# Mutating a nanobody against a HicB family protein

Our target was a putative RNase H-like HicB family nuclease from Hyphomicrobiales.

Target sequence: MRAGPFMQLAVTVHHDAASGVWYVHDSELPGLHAEAPTLDALVAIIEDVAPDLIETNLPRGADGAVPSPELRVQHVVRAKPARAA

Starting nanobody binder, numbered sequentially along its chain: QVQLVESGGGLVQPGGSLRLSCAASGFTDDYGMSNWVRQPPGKGLEWVSGIMSKSGRTTYADSVEGRFTIIRDNDKKMVYLQMTSLKTEDTAVYYCAREPYYSAGGFTGKFDVEGQGTQVTVSS

The two are predicted to dock like this:
């Protein structure tokens, strides 16, 4: 079996309470910087700009092909403390 | 129509400082990233720094991190680049550019640079 490129790139998003925006905190897709008023709007922006960043910033595959990664957009939340009984 | 006007360039000695200004008319203050890019003599454009319009989060190319500071004044629609510890390799025409949603890291050729830029020359 050959180690084929399975390309799933993580994009970690956070909410910044001070500015009231959602933003890209960290991205395995280089050059992805974005902010938006809602998570849904941020995801839409990521989807819109990712093709240009993929073409520009990721290494080409065999025969010079532009890669076709999946993007895993993730947000880590902390569970609230258990309620008092 | 967005119009970007760069100013503040000049001739300085190595180790010197300059502050570049970018006046942006027609931009909204909503969302996006303002950037400085530069073109060294005989070379293509290279990205220098960017700042997010709402959060103010900043990013820098490795070659300038620690020496340059990007600053935003949303009230005046101004973006500045404070340059310190200038080196001869910083010699370039500097442009500001606005991207709605992305930039930095490996960028080539995606910025819409329509201004004349401002020349920075670092020479002893």
């Amino acid at each position: 079996m050959r180690a084929g490129p399975f390309m799933q790139l993580a994009v970690t998003v956070h909410h910044d309470a001070a500015s009231g925006v959602w933003y890209v905190h960290d991205s395995e897709l280089p050059g992805l910087h974005a902010e938006a008023p809602t998570l849904d709007a941020l995801v839409a922006i990521i989807e819109d700009v990712a093709p240009d960043l993929i073409e520009t910033n990721l290494p080409r595959g065999a025969d010079g092909a532009v890669p076709s990664p999946e993007l895993r957009v993730q947000h880590v939340v902390r569970a609230k403390p258990a309620r008092a009984a | 129509q967005v119009q970007l006007v760069e100013s503040g360039g000049g001739l300085v000695q190595p180790g010197g400082s300059l502050r570049l200004s970018c006046a942006a008319s027609g931009f909204t203050d909503d969302y996006g990233m303002s950037n400085w890019v530069r073109q060294p003599p005989g070379k293509g454009l290279e990205w220098v720094s960017g700042i997010m319009s709402k959060s103010g989060r900043t990013t820098y190319a490795d070659s300038v991190e620690g020496r340059f500071t990007i600053i935003r004044d949303n009230d005046k629609k101004m973006v500045y680049l404070q340059m310190t510890s200038l080196k001869t390799e910083d010699t370039a025409v500097y442009y500001c550019a606005r991207e709605p949603y992305y930039s930095a890291g490996g960028f080539t050729g995606k910025f819409d640079v329509e201004g004349q830029g401002t020349q920075v020359t670092v020479s002893s």

Every binding verdict here came from a prediction of the interface, so structures and outcomes alike were computed, never measured.

## 1. G32A, S53R and Y101H

We first examined the binder carrying G32A, S53R and Y101H, and its predicted binding was about level with the starting nanobody, our reference until a design bettered it. Binder positions 32 and 53 only grazed target E35, before and after. Histidine loosened the tyrosine's contact with target I45, and binder Y31 came away from target A36 and P37, yet neither loss seemed to cost much.

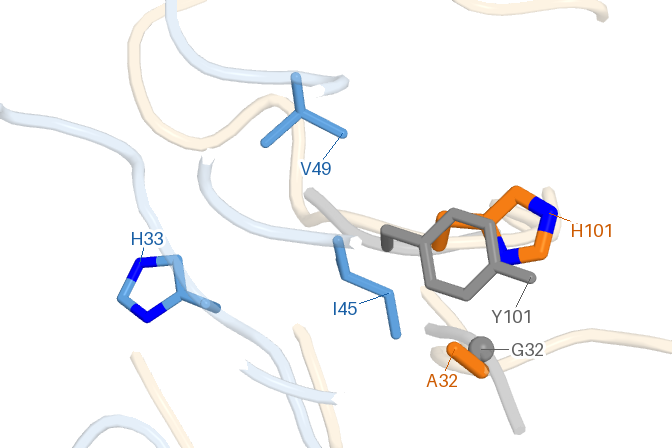
Y101H and G32A are shown with target H33, I45 and V49, with old side chains gray, new ones orange and target residues blue. Here and below, any dashes link polar atoms that lie close in one sampled model; the text goes by what most predictions agree on, which may be fewer bonds.

## 2. S53A and S55R

When S53A and S55R were modeled, the complex was destabilized, and the reference stood. Binder S53 had only brushed target E35, but S55 had hydrogen bonded to it through both backbone and side chain. The variant could not be placed reliably. Perhaps a long arginine did not fit where serine had sat, though the two mutations were not separated.

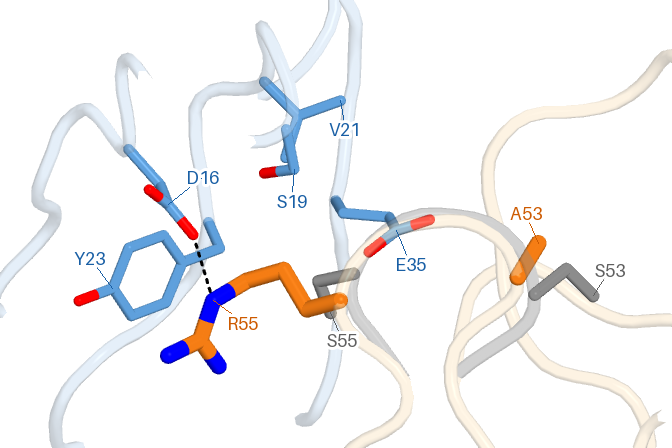
S55R and S53A appear with target D16, V21, Y23 and E35.

## 3. Y101G, S103T and G105P

For Y101G, S103T and G105P, all in the binder's third loop, the predicted binding verdict was steady. Glycine gave up the ring that had rested on target I45, and position 105 stayed peripheral. Meanwhile, binder G101, Y102 and T103 formed backbone-to-backbone hydrogen bonds with target A34, H33 and G31, respectively. That pairing may have offset the lost packing, but we kept the reference.

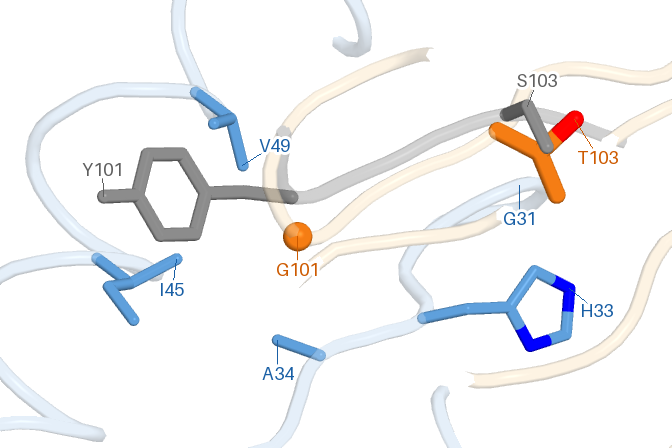
S103T and Y101G are drawn with target G31, H33, A34 and I45.

## 4. G105E and G106T

The G105E and G106T variant roughly kept its predicted affinity and was not carried forward. Glutamate skimmed target G31, just as glycine had. Threonine hydrogen bonded to target N57 from a position that had lacked a lasting contact. An extra bond need not pay, since polar groups must give up water to make it.

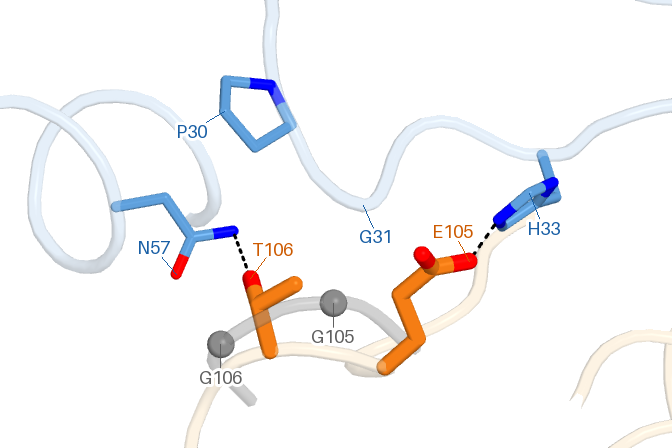
G105E and G106T are shown with target P30, G31, H33 and N57.

## 5. K54F and S55T

By the model's reckoning, the K54F and S55T variant was about as good a binder as the reference, which stayed. Phenylalanine, like lysine, lay against target V21 and E35 and kept a backbone bond to E35, suggesting that the positive charge was dispensable. Threonine preserved serine's bonds to target E35 and added packing against D16 and Y23. Binder R57 also bonded to the backbone of target H25, but these additions brought no clear gain.

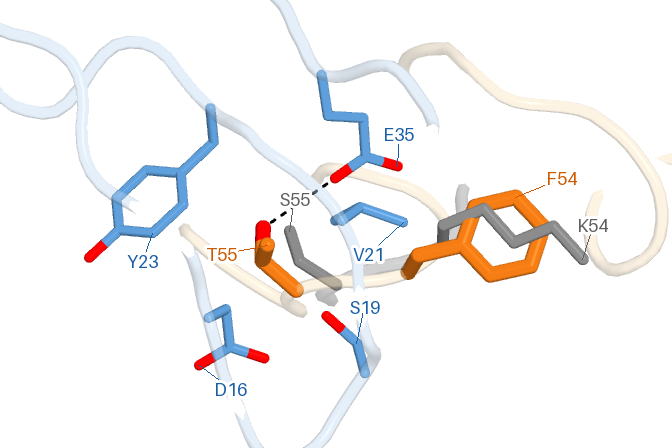
S55T and K54F appear with target D16, V21, Y23 and E35.

## 6. Y102H and S103T

Relative to the reference, Y102H and S103T seemed to leave predicted complex formation unaffected, and neither was kept. The tyrosine had grazed target V49, while histidine grazed H33, I45 and V49. Threonine lost serine's faint touch on target H33. Only marginal contacts had changed, which fitted the result.

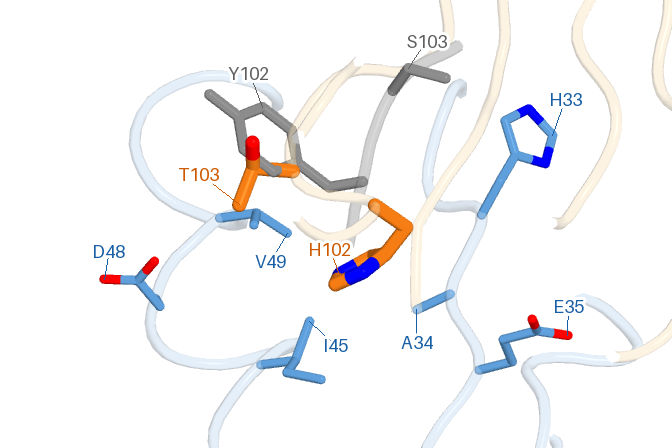
Y102H and S103T are shown with target H33, I45 and V49, with the old binder laid onto the new pose.

## 7. M52L and Y101K

We next examined M52L with Y101K, and the result was a gain in predicted binding, making this design the reference. Leucine kept methionine's packing against target A34 and E35, though not H33. Lysine traded the tyrosine's packing against target I45 for light contacts with I45 and D48, and binder S103 gained a hydrogen bond to the backbone of target H33. A positive charge near that aspartate plausibly helped, but neither mutation was tested alone.

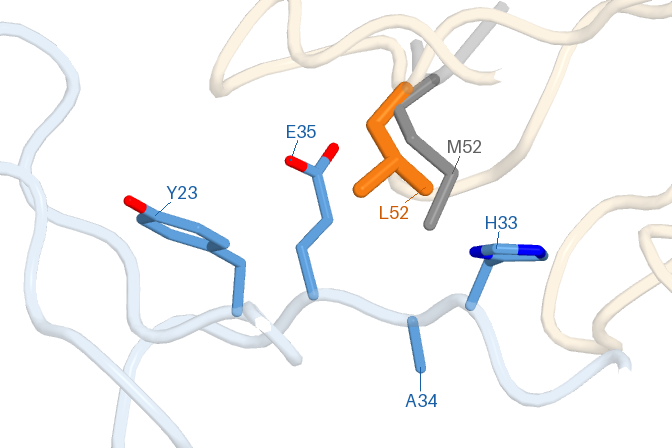
M52L is drawn with target Y23, H33, A34 and E35.

## 8. S53R and S55R

When S53R and S55R were modeled, the complex was severely destabilized, and both were dropped. Each serine had hydrogen bonded to target E35, and the variant found no dependable placement. Arginine beside a glutamate might have sounded attractive, but charge cannot help without room. Since S53R had been tolerated in design 1, S55R was the likelier culprit.

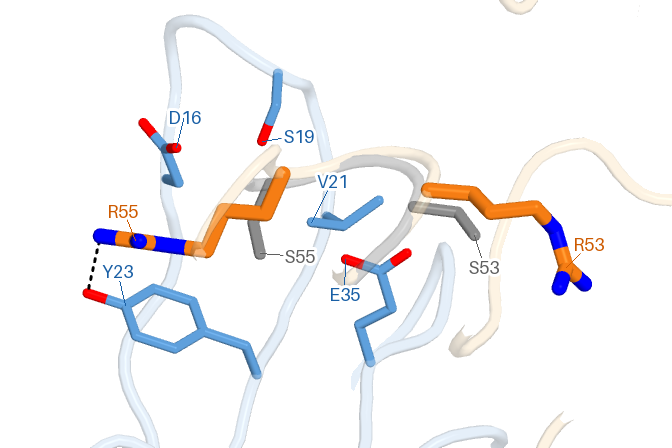
S55R and S53R appear with target D16, V21, Y23 and E35.

## 9. K54N, S55D and G105R

For K54N, S55D and G105R, the verdict was much worse predicted binding, so the reference held. Binder K54 and S55 had both bonded to target E35, and binder G105 had paired with the backbone of target G31. The new arrangement was too uncertain to read. Aspartate may have been repelled by target D16 and E35, although the other mutations could have contributed.

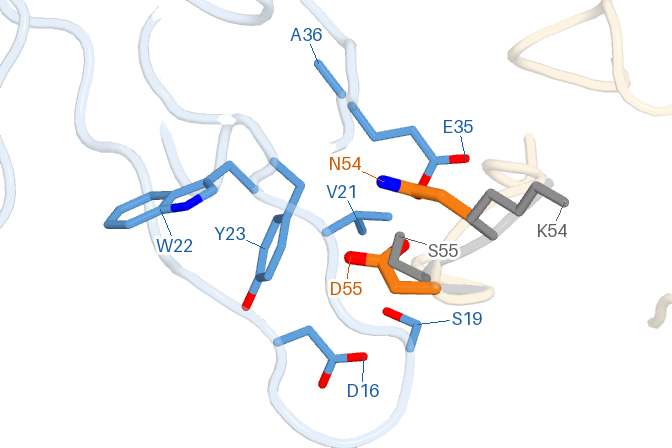
K54N and S55D are shown with target D16, V21, Y23 and E35, with the variant laid onto the earlier pose.

## 10. Y102R and G105A

The Y102R and G105A variant held about the same computed affinity, leaving the reference unchanged. Arginine exchanged the tyrosine's packing against target V49 for a glancing contact with D48. Alanine lost glycine's backbone bond to target G31 and merely brushed G31, L32, H33 and L53. Binder S103 also lost its bond to the backbone of target H33. The contacts did not explain why so little changed.

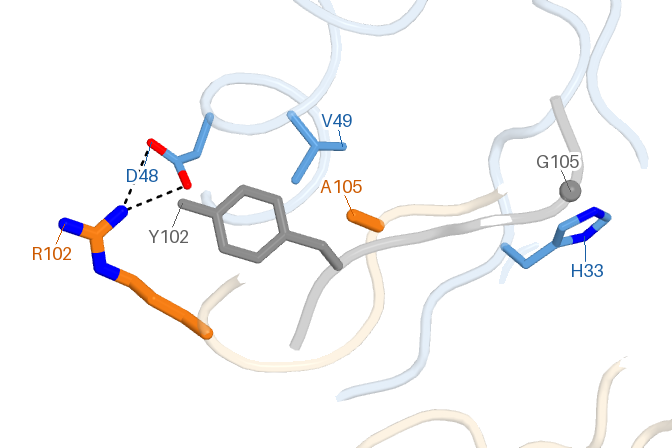
G105A and Y102R appear with target H33, D48 and V49, with the old binder laid onto the new pose.

## 11. S55G, S103R and F107V

By the model's reckoning, the S55G, S103R and F107V variant was a far weaker binder than the reference, and it was discarded. Glycine removed a hydroxyl that had bonded to target E35. Binder S103 had bonded to the backbone of target G31 and H33, while binder F107 had skimmed target T56 and N57. With no trustworthy structure, a floppier loop at 55 or crowding at 103 remained guesses.

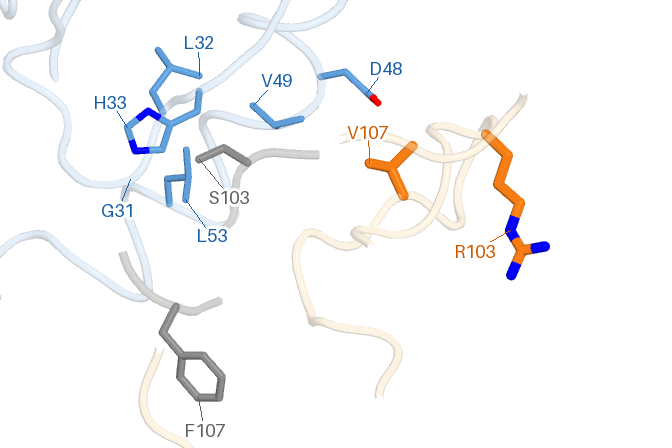
S103R and F107V are drawn with target G31, H33, D48 and L53, with the variant laid onto the earlier pose.

## 12. S55I and P100A

S55I with P100A seemed to favor complex formation in the prediction, and this design became the reference. Isoleucine surrendered serine's side-chain bond to target E35 but kept the backbone one, and it nestled against target D16, V21 and Y23. Binder G32 gained a backbone bond to target E35 too. A branched hydrocarbon probably suited the valine and aromatic ring. Binder position 100 had no lasting contact either way, but removing proline could have helped by reshaping the loop.

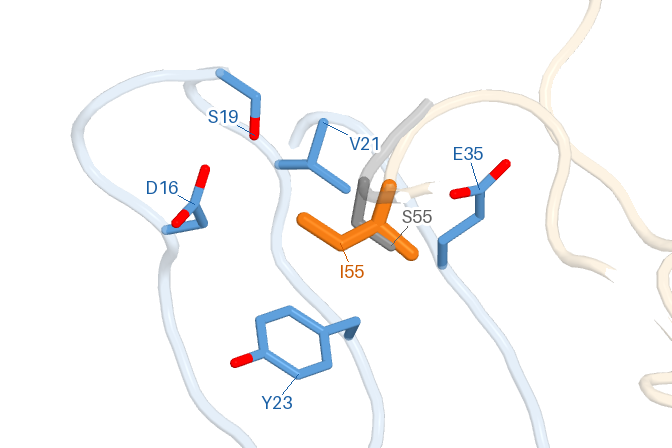
S55I is shown with target D16, V21, Y23 and E35.

## 13. I55T and K101Y

We then examined I55T with K101Y, and the result was a loss of predicted binding, so I55 and K101 stayed. Threonine restored a side-chain bond to target E35 but no longer pressed against V21. The lysine had by now formed a salt bridge with target D48, whereas tyrosine found no regular partner. Binder Y31 and G32 also lost their hold on target E35. Either the lost packing or the lost charge could have mattered.

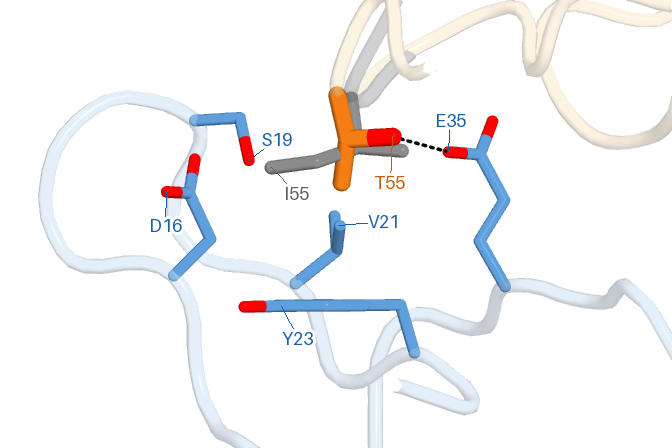
I55T appears with target D16, V21, Y23 and E35.

## 14. Y31I and I55W

When Y31I and I55W were modeled, the complex was greatly destabilized, and the reference remained. Binder Y31 had lain across target E35, A36 and P37, and binder I55 against target D16, V21 and Y23. No credible placement emerged for the variant. Tryptophan may have been too bulky, or isoleucine a poor substitute for the flat ring at 31.

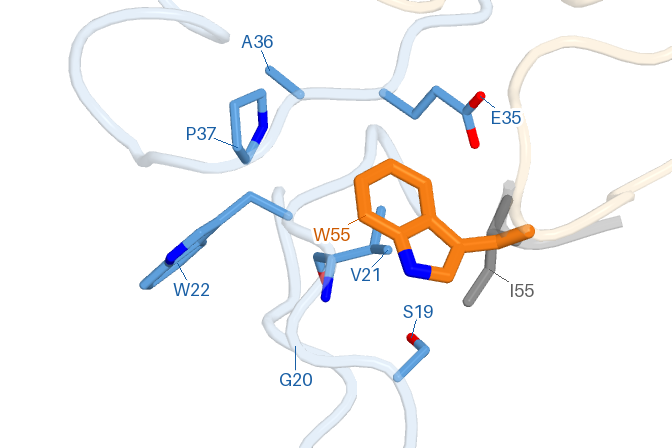
I55W is drawn with target S19, V21 and E35, with the variant laid onto the earlier pose.

## 15. S53N, G106A and D112E

For S53N, G106A and D112E, the verdict was improved predicted binding, and all three entered the reference. Asparagine retained serine's backbone bond to target E35. Alanine extended a faint contact with target G31 to H33 and L53, while binder position 112 still had no consistent partner. Alanine might have stiffened the loop, but these small contact changes did not really explain the gain.

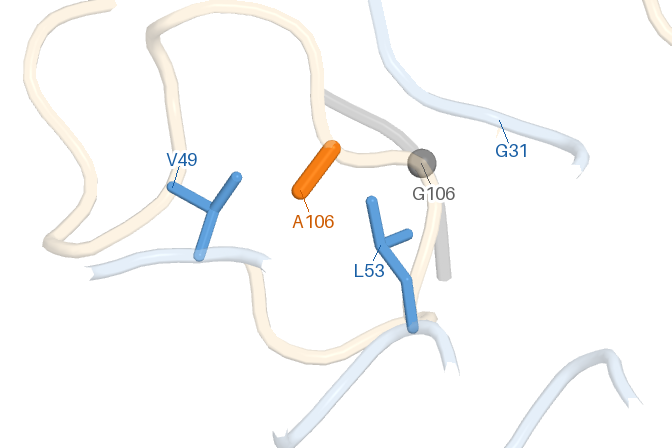
G106A is shown with target G31, V49 and L53, with the old binder laid onto the new pose.

## 16. Y31F and K54R

The Y31F and K54R variant essentially kept its predicted affinity and was not adopted. Phenylalanine covered target V21, E35, A36 and P37 just as tyrosine had, suggesting that the ring mattered more than the hydroxyl. Arginine reproduced lysine's packing against target V21 and E35, along with its backbone bond to E35.

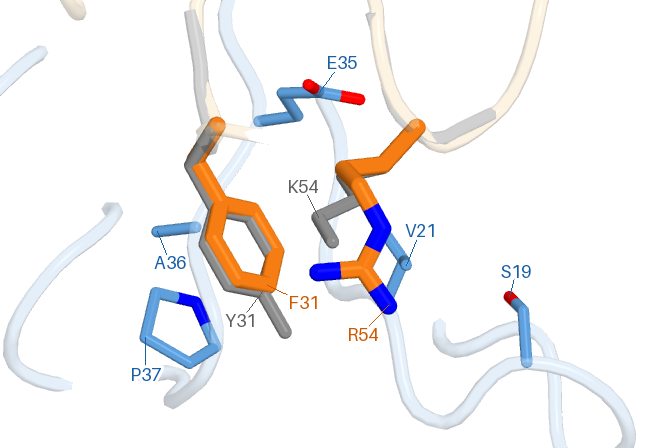
Y31F and K54R appear with target V21, E35, A36 and P37.

## 17. T59S, A104I and F107N

By the model's reckoning, the T59S, A104I and F107N variant bound about as well as the reference, which we retained. The smaller serine loosened threonine's contact with target H33. Isoleucine lost alanine's light touches on target H33 and I45, and asparagine gave up phenylalanine's packing against target G31. Apparently none of these contacts was essential.

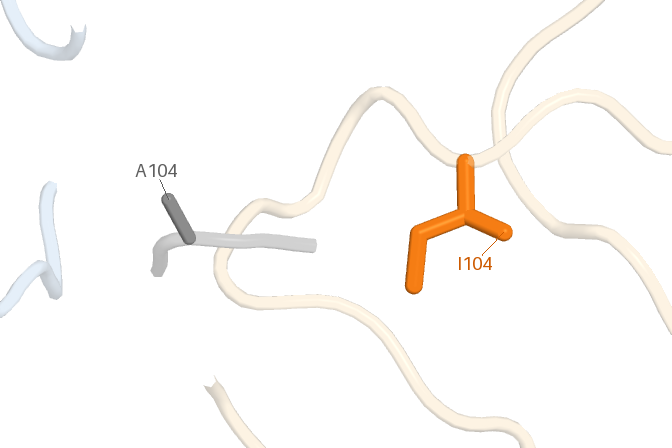
A104I is shown with the old binder laid onto the new pose and no target residue near enough to draw.

## 18. N53G, K101Y and A106K

Relative to the reference, N53G, K101Y and A106K seemed to strongly disfavor the predicted complex, and none was kept. Glycine preserved the backbone bond to target E35. Tyrosine grazed target H33 where lysine had grazed D48, and the new lysine at 106 lost alanine's light contacts. Elsewhere, binder I55 and R57 lost their packing against target V21 and H25, respectively, so the damage may have come from a wider shift of the interface.

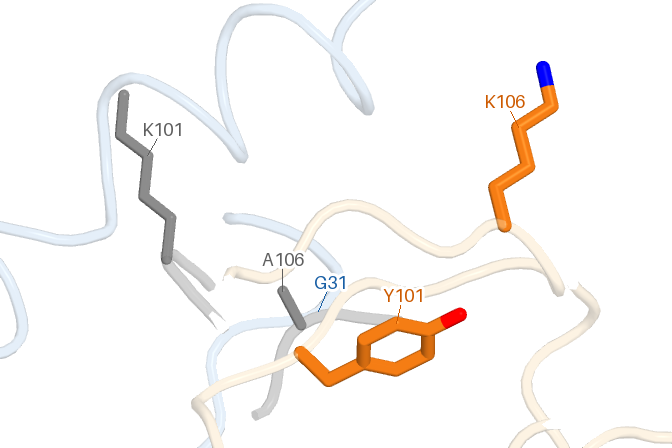
K101Y and A106K are drawn with target G31, with the old binder laid onto the new pose.

## 19. Y31H, G32K and I55R

We examined Y31H, G32K and I55R together, and the result was a large loss of predicted binding, leaving the reference in place. All three original residues had engaged target E35, and binder Y31 and I55 had also leaned on target V21. The variant's position could not be resolved. That had happened with every arginine at 55, although a lysine replacing the tiny G32 could also have caused crowding.

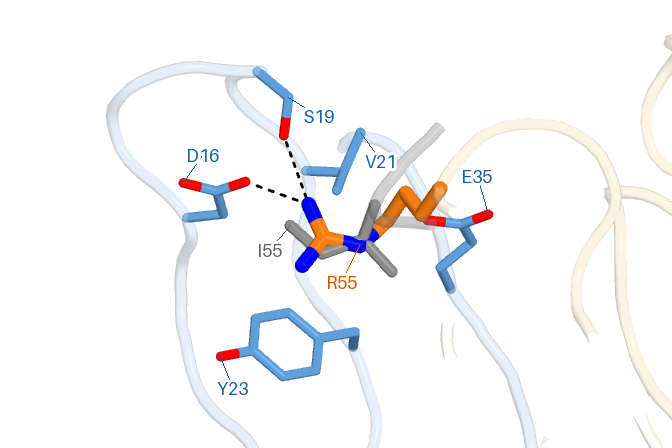
I55R appears with target D16, V21, Y23 and E35.

## The overall picture

The best was design 15, carrying M52L, S53N, S55I, P100A, Y101K, G106A and D112E. It was predicted to bind far better than the starting nanobody, with moderate confidence in its interface.

Final sequence: QVQLVESGGGLVQPGGSLRLSCAASGFTDDYGMSNWVRQPPGKGLEWVSGILNKIGRTTYADSVEGRFTIIRDNDKKMVYLQMTSLKTEDTAVYYCAREAKYSAGAFTGKFEVEGQGTQVTVSS

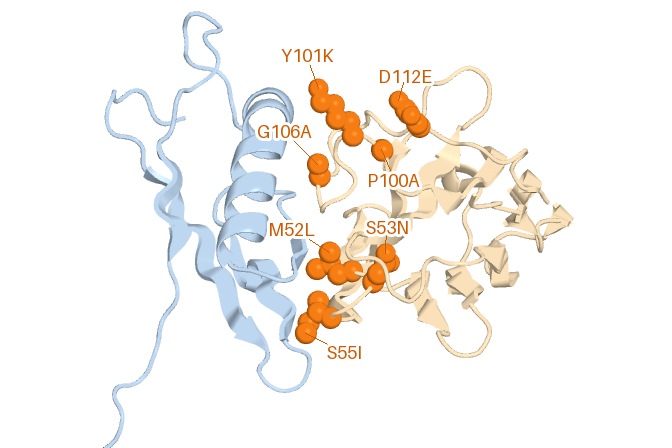
The whole final complex is shown with the target pale blue, the binder pale orange and side chains that differ from the start as orange spheres.

So what did this target want? The predictions favored a binder that surrounded the target's strand residue E35 with backbone hydrogen bonds, from binder positions 32, 53, 54 and 55. At 55 they favored a medium-sized hydrophobic side chain, isoleucine, against target D16, V21 and Y23, with serine and threonine workable. Binder position 31 suited tyrosine or phenylalanine, 52 accepted leucine or methionine, and 54 took lysine, arginine or phenylalanine.

Around that center, binder M33 and T59 rested on target H33, and binder R57 on target Y23 and H25. In the third loop, binder G105 paired with the backbone of target H33, binder T108 lay against the target's helix at D52 and L53, and binder K110 formed a salt bridge with target D52. That loop tolerated many changes, though the favored combinations had lysine at 101 and alanine at 100 and 106.

The predictions disfavored designs that restored tyrosine at binder position 101 and, most consistently, those with arginine, aspartate, tryptophan or glycine at 55. Because every mutation came with others, each preference remained an inference, but the recurring theme was a snug, uncharged side chain at 55 with the backbone bonds to target E35 left intact.